Trial-by-trial notes on an antibody Fv against a bacterial SWIM-type domain-containing protein

The target is a SWIM-type domain-containing protein from a Clostridiaceae bacterium, and the sequence used here may be only one domain of it: MILNIKLNEIQELATNGKAYAEGRQFFTDGYIREMIYDAAKKQYQARIYDPETGDAITTITVNKQGRPIHASCSCDDFKQFVGCCSHLVASMLLAESTEINPGKKKI

The binder is an antibody Fv, with residues numbered sequentially along each chain, and it starts as: VH: EVQLVQSGAEVKKPGDSLKISCKGSGYTFTNYYIGWVRQKPGKGLEWMGIIRVSQSSTRYSPSSLGQVSISVDKSISTAYLQWSSLKASDTAMYYCARIMVERGKLYPPVGMEYWGQGTLVTVSS VL: QSVLTQPPSVSAAPGQKVTISCSGSNSNFDEDDISWYQQLPETAPKLLIYENNKRPSGIPDRFSGSKSGTSATLGITGLQTGDEADYYCGTYDSNANIWVFGTGTKVTVL

Predicted starting complex, target first:
């Protein structure tokens, strides 16, 4: 399963430029410790290592076309601000670039 | 108090240009989307397009794409709808609306929460 | 073509209940959320219901929403003369990436 989203759309969904830049850094540094795709829920689930705050848990729910329609993160930024936090940006970058098979972890 | 205040009614001729405005107050303008909706005389509501203010990124309905331009001036918390050449078929009431955002909803969210009072545009030949 | 179809009109006496249907033919209708709008005569629309069944602050609970299958419903109980208006459903079509309004329903209080 590959997330159906363009890179510029991920940037537009980010809360701001800082969230996008930090999310890209999490992705390039390999801080996404695991990601699975739950086919029954149509949902990506990931654990992101964040040296500042500890691990964050992200979910990304997709529609029939594989486009992200709903997301959540356990982090305080997601709870405080509208848009995709840096952890969600990182998760989307991985899910867009890499096939995640149902029930398999990706590291 | 959240308010969206639109510019006044316009009487125009075919071929005229026009820019109508929607000023937001009582909230942080850049945190939200603004949508534009038209209502032709005796007809229902028709979505024209949306702008995410923070990114100045726009999405248009198929019927509006290439026909109008949506923009913002963040410094005065104002959104615009603009025609380069009006047609008689552009006669309508035009509403702006602030799009309700909800944590976790990713694309234009759940509904149009606050509405401007409308701008009546009459284009007569 | 994304279309949300509503009955052209419904009517009932004061105190009665009316329901308004909204049916969609687009492929993602079952996944996409429905909102409902009231437009009183000569006024701007007002949001009544979002996310199928949630009311914004200030909307009385005699307005209710539901969705199942390819249809959504707005319910109005305790009908009042002030409810005489046009009602629209709306959705963001997550496949076409466009917002769509329903065809509209006129509620008449008898």
């Amino acid at each position: 399963m590959i997330l159906n989203i363009k890179l510029n759309e991920i940037q537009e969904l980010a809360t701001n430029g800082k969230a996008y830049a930090e999310g890209r850094q999490f992705f390039t540094d390999g801080y996404i410790r695991e990601m699975i795709y739950d086919a029954a829920k149509k949902q990506y689930q990931a654990r992101i290592y964040d040296p500042e705050t500890g691990d964050a848990i992200t979910t990304i729910t997709v529609n029939k076309q594989g486009r992200p329609i709903h997301a959540s993160c356990s982090c305080d930024d997601f709870k405080q601000f509208v848009g995709c936090c840096s952890h969600l940006v990182a998760s989307m970058l991985l899910a867009e670039s890499t096939e995640i098979n149902p029930g398999k972890k990706k590291i | 108090e959240v308010q969206l205040v639109q510019s006044g009614a316009e009487v125009k001729k075919p071929g005229d240009s026009l820019k109508i405005s929607c000023k937001g107050s009582g909230y942080t303008f850049t945190n939200y989307y603004i949508g534009w909706v038209r209502q032709k005389p005796g007809k229902g509501l028709e979505w024209m397009g949306i702008i995410r203010v923070s990114q100045s990124s726009t999405r248009y309905s198929p019927s509006s794409l290439g026909q109008v331009s949506i923009s913002v001036d963040k410094s005065i918390s104002t959104a615009y709808l603009q025609w380069s050449s009006l047609k008689a078929s552009d006669t309508a009431m035009y509403y702006c609306a602030r799009i309700m955002v909800e944590r976790g909803k990713l694309y234009p969210p759940v509904g149009m929460e606050y509405w401007g009072q409308g701008t009546l545009v009459t284009v007569s030949s | 073509q994304s279309v949300l179809t509503q009955p052209p009109s419904v009517s009932a006496a004061p105190g009665q209940k009316v329901t308004i249907s909204c049916s969609g033919s687009n492929s993602n209708f079952d996944e996409d959320d429905i909102s409902w709008y009231q437009q009183l005569p000569e006024t701007a629309p007002k949001l009544l219901i979002y996310e199928n069944n949630k009311r914004p602050s200030g909307i009385p609970d005699r307005f209710s929403g539901s969705k199942s299958g390819t249809s959504a419903t707005l319910g109005i109980t305790g009908l009042q003369t002030g409810d005489e208006a046009d009602y629209y459903c709306g959705t963001y079509d997550s496949n076409a990436n466009i917002w769509v309004f329903g065809t509209g329903t006129k509620v008449t209080v008898l």

Every structure and every change in binding described below comes from computation, and none of it has been measured at the bench.

Trial 1 makes the light-chain mutation A96->E, in CDR-L3. Predicted binding is about the same as for the starting design, so the mutation is not carried forward. A96 has no steady contact with the target, and neither does the glutamate that replaces it. Elsewhere, heavy-chain R103 gains a side-chain hydrogen bond to the backbone of target F81, while heavy-chain Y107 loses its packing on target P68. The likely reading is that a charge placed where it meets no partner has little to offer.

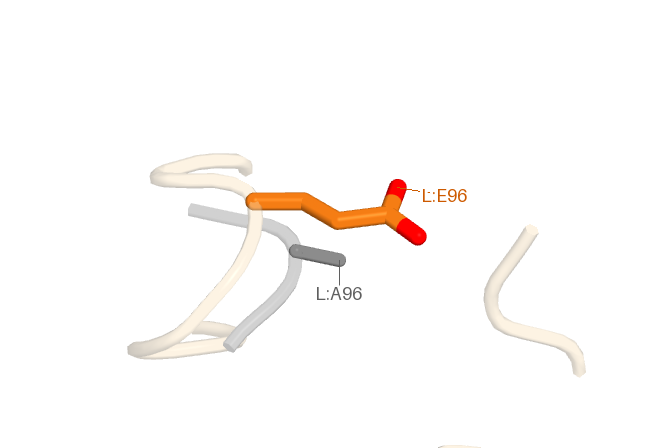
Close-up of light-chain A96->E, with the old side chain in gray and the new one in orange; no target residue, which would be blue, is close enough to be drawn. Throughout, dashed lines are the polar contacts of just the one model drawn; some don't hold up in repeat predictions, and the text doesn't count them.

Trial 2 makes the light-chain mutation D30->N, in CDR-L1. Predicted binding is far weaker, and the starting design stays the working design. D30 forms a salt bridge with target K64. Asparagine is nearly the same size but carries no charge, so it cannot form that salt bridge. The model also gives no trustworthy placement for the mutant, so its new contacts can't be read. Loss of the negative charge facing a lysine is the probable cause of the drop.

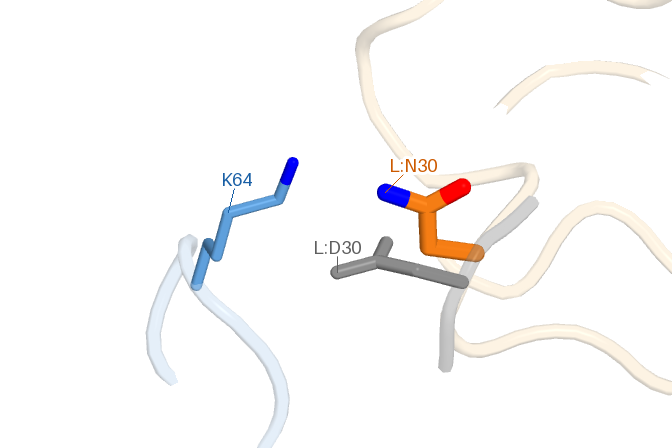
Close-up of light-chain D30->N, with target K64 drawn.

Trial 3 combines two mutations: heavy-chain P109->S, in CDR-H3, and light-chain N28->D, in CDR-L1. Predicted binding is stronger, and both mutations are carried forward into the working design. Residue 109 has no steady target contact before or after. At 28, asparagine's side-chain hydrogen bond to target Q65 gives way to only a light touch on K64 and Q65. The clearer gains lie elsewhere: heavy-chain R59 forms a salt bridge with target E12, and heavy-chain R52 reaches the backbone of V82. Some packing on H70 and P68 is lost. An acid near K64 may help through its charge, but the two mutations came together, so neither can be given the credit.

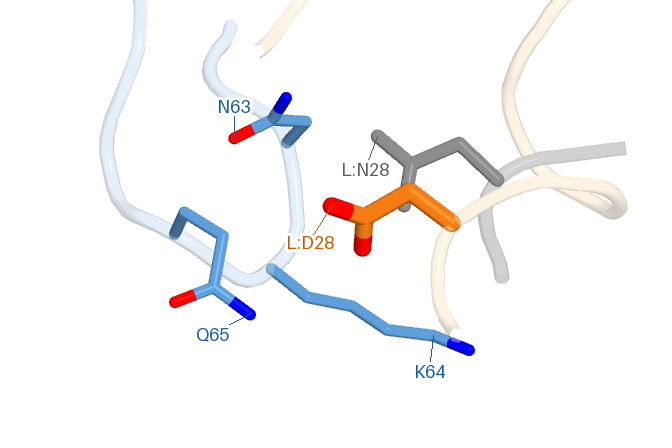
Close-up of light-chain N28->D, with target N63, K64 and Q65 drawn.

Trial 4 pairs heavy-chain L106->N, in CDR-H3, with light-chain N95->R, in CDR-L3. Predicted binding is far weaker, and the working design is unchanged. L106 is the binder's main greasy contact: it packs on target P68, I69, H70, A71 and M92, and its backbone pairs with that of I69. N95 hydrogen-bonds to target N63 and packs on Q65 and R67. Neither replacement settles into a reliable position in the model. Putting a polar side chain where leucine was buried against nonpolar residues probably costs a good deal, and an added arginine close to target R67 could bring repulsion, but the trial can't say how the loss divides between them.

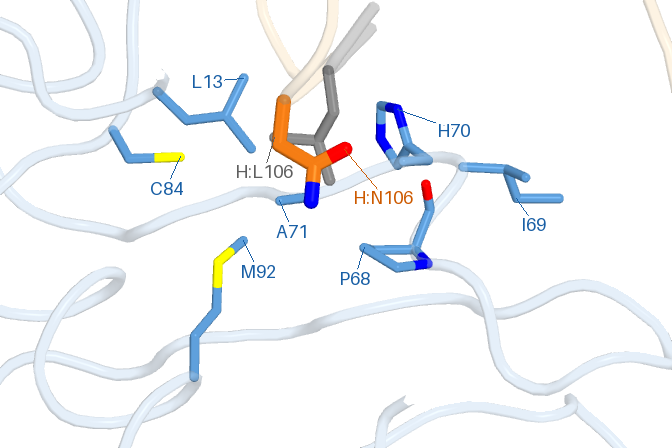
Close-up of heavy-chain L106->N, with target L13, P68, I69, H70, A71, C84 and M92 drawn.

Trial 5 makes the light-chain mutation S94->Q, in CDR-L3. Predicted binding is stronger, and glutamine joins the working design. The serine's side chain hydrogen-bonds to target N63, while its backbone hydrogen-bonds to R67. With glutamine the backbone bond to R67 remains, the bond to N63 goes, and the longer side chain packs on target I69. Since this mutation was made alone, the gain belongs to it. A plausible reason is that the extra length buys contact with a nonpolar residue that serine is too short to cover.

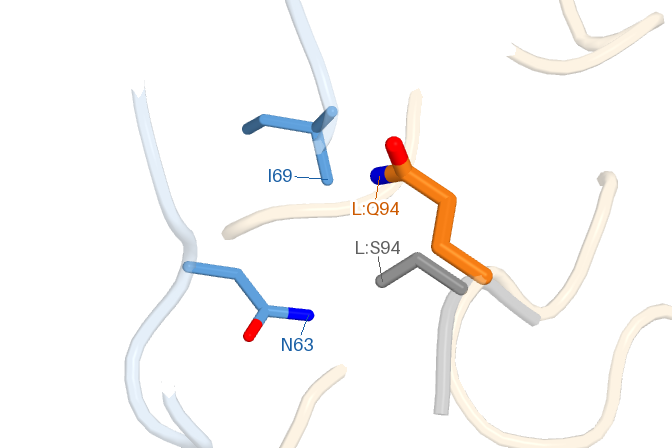
Close-up of light-chain S94->Q, with target N63 and I69 drawn.

Trial 6 makes the light-chain mutation S27->E, in CDR-L1. Predicted binding is essentially level with the working design, so serine stays. Both the serine and the glutamate only graze target K64. An acid near a lysine sounds promising on paper, but here no salt bridge forms, which fits the flat result. Being in the neighbourhood of an opposite charge is not the same as engaging it.

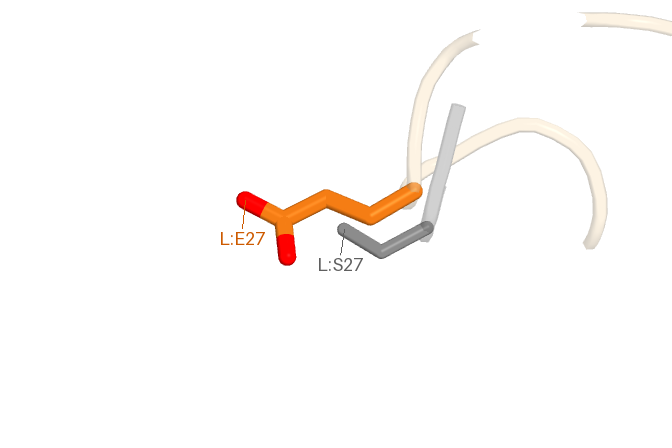
Close-up of light-chain S27->E; no target residue is close enough to be drawn.

Trial 7 makes the heavy-chain mutation Q55->K, in CDR-H2. Predicted binding is stronger, and lysine is carried forward. Q55 already uses its side chain to hydrogen-bond to the backbone of target Q11 and A14. Lysine keeps both of those and adds the backbone of E12. Around it, heavy-chain R52 gains a salt bridge with E12, S57 gains a hydrogen bond to E12, and Y107 gains one to the backbone of P68. Two other hydrogen bonds are lost, from R52 to the backbone of A14 and from light-chain N97 to R67. A long, positively charged side chain seems well suited to a stretch that offers backbone polar groups beside an acidic residue.

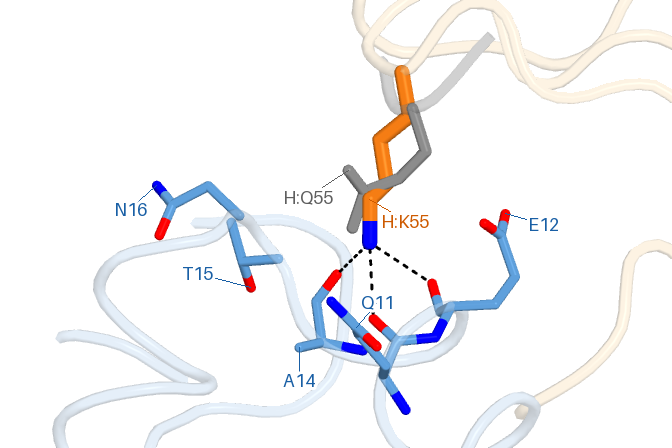
Close-up of heavy-chain Q55->K, with target Q11, E12, A14, T15 and N16 drawn.

Trial 8 makes the light-chain mutation E31->W, in CDR-L1. Predicted binding is weaker, and the working design keeps its glutamate. E31 does several jobs: a salt bridge with target K42, packing on N63 and K64, and a side-chain hydrogen bond to the backbone of K64. Tryptophan makes no steady contact with the target at all. The neighbouring salt bridge from light-chain D30 to K64 disappears too, as does the hydrogen bond from heavy-chain Y107 to the backbone of P68. A bulky aromatic ring carries no negative charge to offer the two lysines, which probably explains much of the loss.

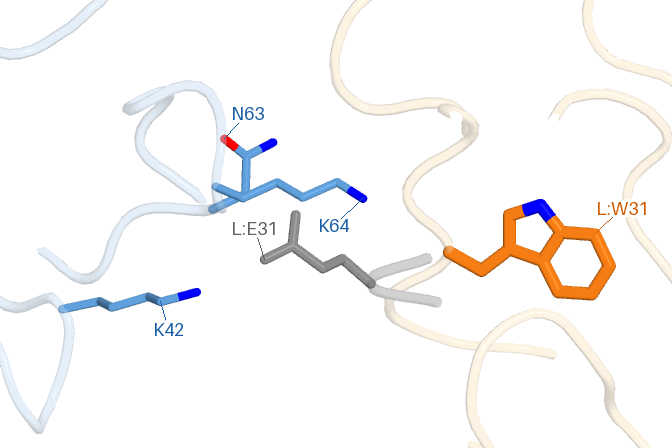
Close-up of light-chain E31->W, with target K42, N63 and K64 drawn.

Trial 9 combines two heavy-chain mutations, K55->Y in CDR-H2 and L106->G in CDR-H3. Predicted binding is far weaker, and neither is kept. K55 holds the backbone of target Q11, E12 and A14, while L106 packs on L13, P68, I69, H70, A71 and M92. The model can't place either new residue with any assurance. Glycine has no side chain to fill leucine's place, and tyrosine lacks lysine's positive charge, so both changes could hurt, though the pairing hides their separate shares.

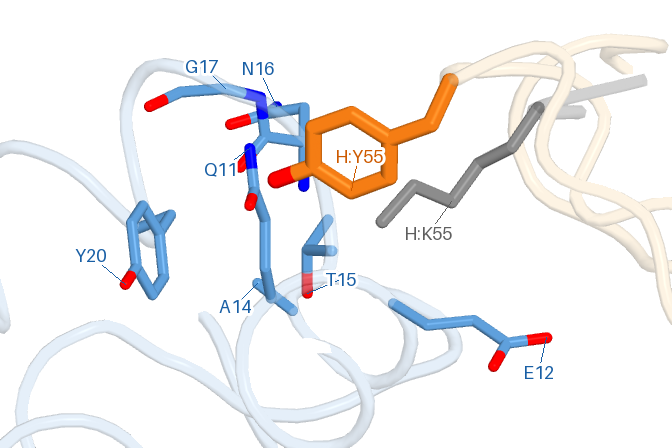
Close-up of heavy-chain K55->Y, with target Q11, E12, A14, T15, N16, G17 and Y20 drawn.

Trial 10 returns to light-chain position 27 in CDR-L1 with S27->W. Predicted binding barely moves, and serine remains. In the working design the backbone of S27 hydrogen-bonds to target K64. With tryptophan that bond is gone and only a loose contact with K64 is left, while heavy-chain V101 gains packing on target V82. The small loss and small gain may offset each other. Position 27 tolerates a large aromatic side chain as readily as an acidic one.

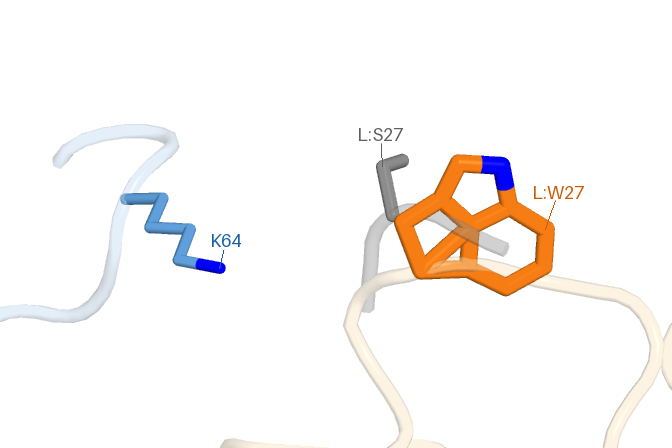
Close-up of light-chain S27->W, with target K64 drawn.

Trial 11 pairs two heavy-chain mutations, N31->G in CDR-H1 and S57->K in CDR-H2. Predicted binding is weaker, and the working design stays as it is. N31 makes only slight contact with target V82, and glycine makes none that lasts. K57 looks good in isolation: it replaces serine's hydrogen bond to target E12 with a salt bridge and packing. But heavy-chain R52 loses its own salt bridge with E12, and Y107 loses its packing on L13. One inference is that two positive side chains compete for a single acid, so the new salt bridge replaces an old one without adding to it. The effect of N31->G can't be separated out.

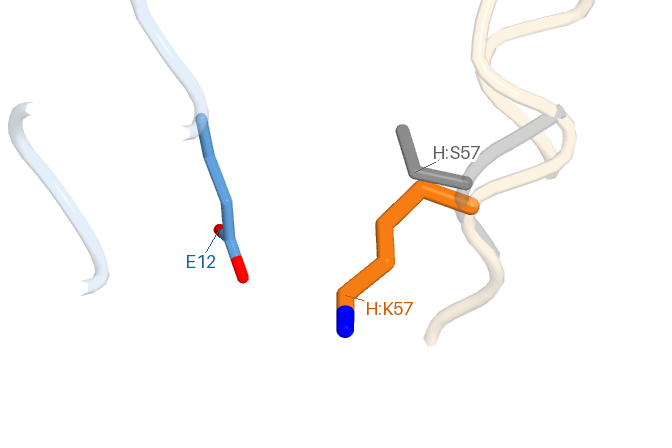
Close-up of heavy-chain S57->K, with target E12 drawn.

Trial 12 makes the heavy-chain mutation I99->P, in CDR-H3. Predicted binding is about the same, and isoleucine stays. Neither residue has a steady contact with the target. The one change at the interface is that heavy-chain Y107 no longer hydrogen-bonds to the backbone of target P68. On this evidence, losing that single bond isn't enough to shift the prediction noticeably.

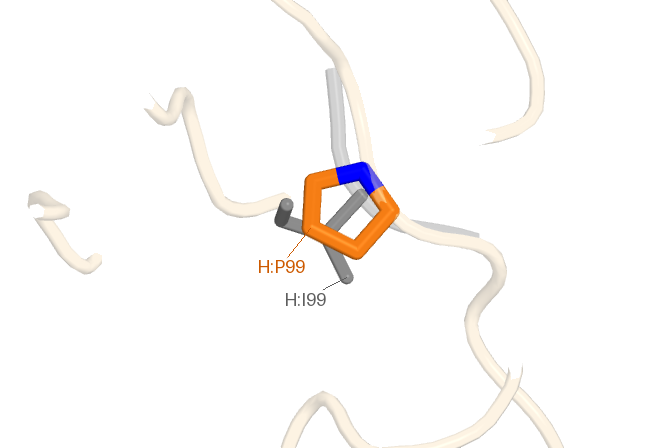
Close-up of heavy-chain I99->P; no target residue is close enough to be drawn.

Trial 13 makes the heavy-chain mutation Y107->K, in CDR-H3. Predicted binding is far weaker, and tyrosine is retained. Y107 packs on target L13, hydrogen-bonds to the side chain of R67 and also to the backbone of P68. Lysine gives up all three and leaves a positive charge close to R67, which is positive as well. Repulsion between like charges, on top of the lost contacts, is a reasonable explanation.

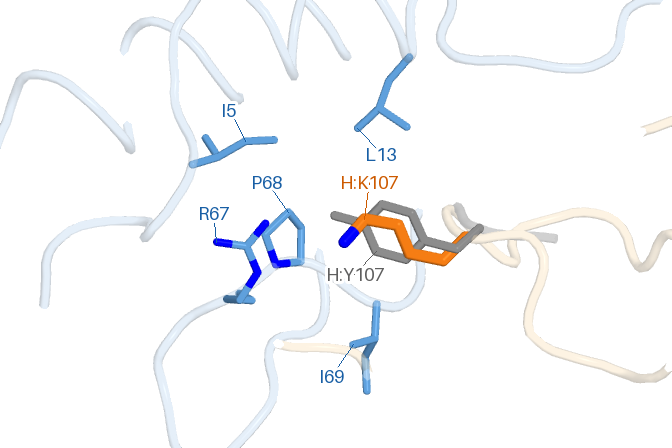
Close-up of heavy-chain Y107->K, with target I5, L13, R67, P68 and I69 drawn.

Trial 14 makes the light-chain mutation F29->Y, in CDR-L1. Predicted binding is unchanged for practical purposes, so phenylalanine stays. Neither aromatic residue holds a steady contact with the target, and no other contact shifts. The two side chains differ only by a hydroxyl group, which here finds nothing on the target to work with.

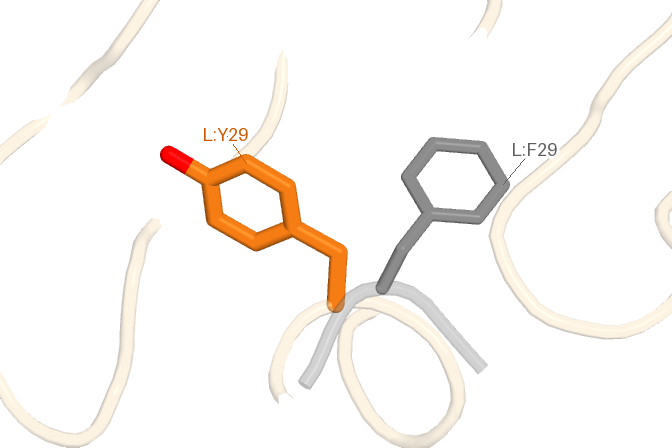
Close-up of light-chain F29->Y; no target residue is close enough to be drawn.

Trial 15 tries heavy-chain position 107 again, this time with Y107->P. Predicted binding is weaker, and the working design still keeps tyrosine. Proline only brushes target L13, and both of tyrosine's hydrogen bonds, to R67 and to the backbone of P68, are lost. Heavy-chain L106 also loses its packing on M92, and light-chain N95 loses its contacts with N63 and R67. New contacts from heavy-chain R52 to the backbone of A14 and from P108 to V82 don't make up for this. Proline is smaller and has no polar group in its side chain, so it can't do tyrosine's double duty, but it brings no charge up against R67 either.

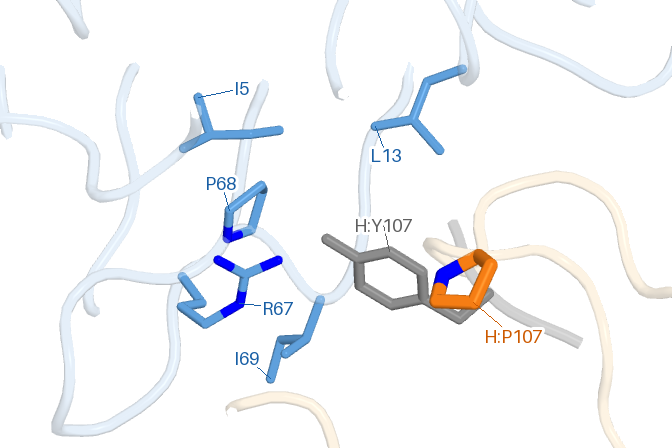
Close-up of heavy-chain Y107->P, with target I5, L13, R67, P68 and I69 drawn.

Trial 16 combines heavy-chain S57->V, in CDR-H2, with light-chain D28->Y, in CDR-L1. Predicted binding is weaker, and neither mutation is adopted. Valine packs on target E12 but can't replace serine's hydrogen bond to it. Y28 packs on target Q65, where D28 makes only faint contact. Meanwhile heavy-chain R52 loses its salt bridge with E12, and Y107 loses both its packing on L13 and its bond to the backbone of P68. A nonpolar side chain is a poor match for an acid, which may be part of the story, but the pair can't be untangled.

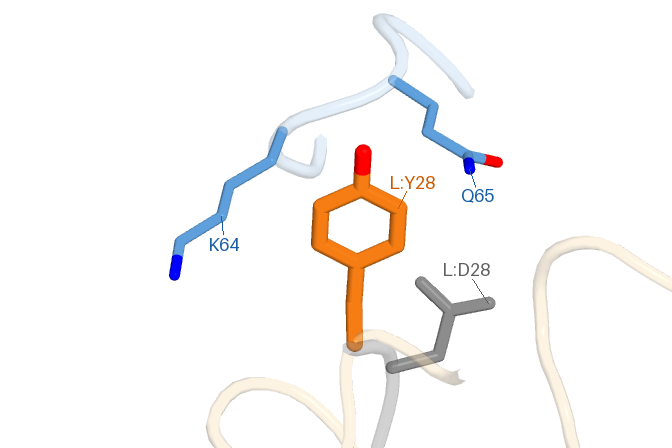
Close-up of light-chain D28->Y, with target K64 and Q65 drawn.

Trial 17 makes the heavy-chain mutation K105->G, in CDR-H3. Predicted binding is weaker, and lysine stays. The direct contacts hardly explain it, since both residues lie only lightly against target I69 and H70. What changes is nearby: heavy-chain R103 stops packing on F78, and Y107 loses its bond to the backbone of P68. Glycine is the most flexible residue, so a less settled loop is one possible cause, though the contacts alone don't prove it.

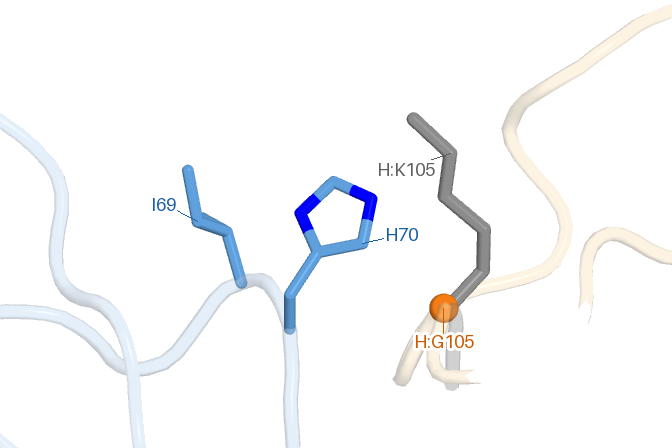
Close-up of heavy-chain K105->G, with target I69 and H70 drawn.

The best design overall is therefore the one from trial 7, with heavy-chain Q55->K and P109->S and light-chain N28->D and S94->Q. Its predicted binding is far stronger than that of the starting design, and its modelled interface is confident: VH: EVQLVQSGAEVKKPGDSLKISCKGSGYTFTNYYIGWVRQKPGKGLEWMGIIRVSKSSTRYSPSSLGQVSISVDKSISTAYLQWSSLKASDTAMYYCARIMVERGKLYPSVGMEYWGQGTLVTVSS VL: QSVLTQPPSVSAAPGQKVTISCSGSNSDFDEDDISWYQQLPETAPKLLIYENNKRPSGIPDRFSGSKSGTSATLGITGLQTGDEADYYCGTYDQNANIWVFGTGTKVTVL

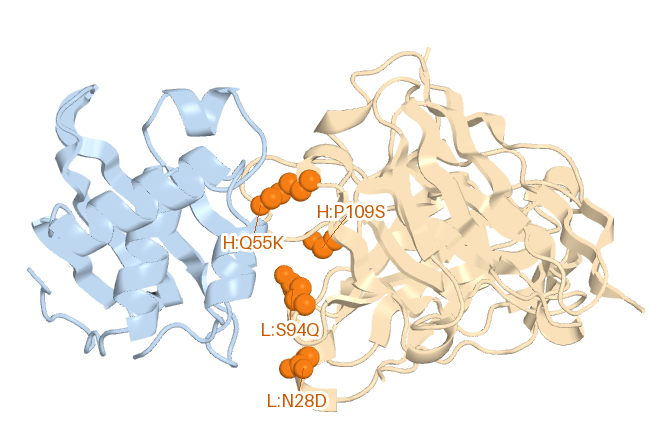
The whole final complex, with the target in pale blue, the binder in pale orange, and the side chains that differ from the start shown as orange spheres.

What do the predictions favor against this target? In the middle of CDR-H3, keep a greasy side chain at heavy-chain 106, where leucine covers L13, P68, I69, H70, A71 and M92. Asparagine and glycine there both came with large losses, though each time alongside a second mutation. Next to it, 107 favors tyrosine, which combines packing with hydrogen bonds; proline is weaker and lysine, near R67, far weaker. K105 is also worth keeping, even if its own contacts don't show why.

On the light chain, the target's lysines call for acids. D30 faces K64 and E31 faces K42, and removing either charge weakens predicted binding, by a large margin at 30. At 94, a longer polar side chain such as glutamine is favored over serine. An acid at 28 is only tentatively supported, because it was always tested with a partner mutation.

In CDR-H2, lysine at 55 suits the exposed backbone around Q11, E12 and A14. E12 is best left to R52 with a small polar serine at 57, though both alternatives at 57 were also tested in pairs. Avoid adding positive charge near R67, polar or missing side chains in leucine's place, and uncharged replacements for the acids that meet lysines. Light-chain 27, 29 and 96 and heavy-chain 99 had little influence in the changes tried, so they look like poor places to seek large gains.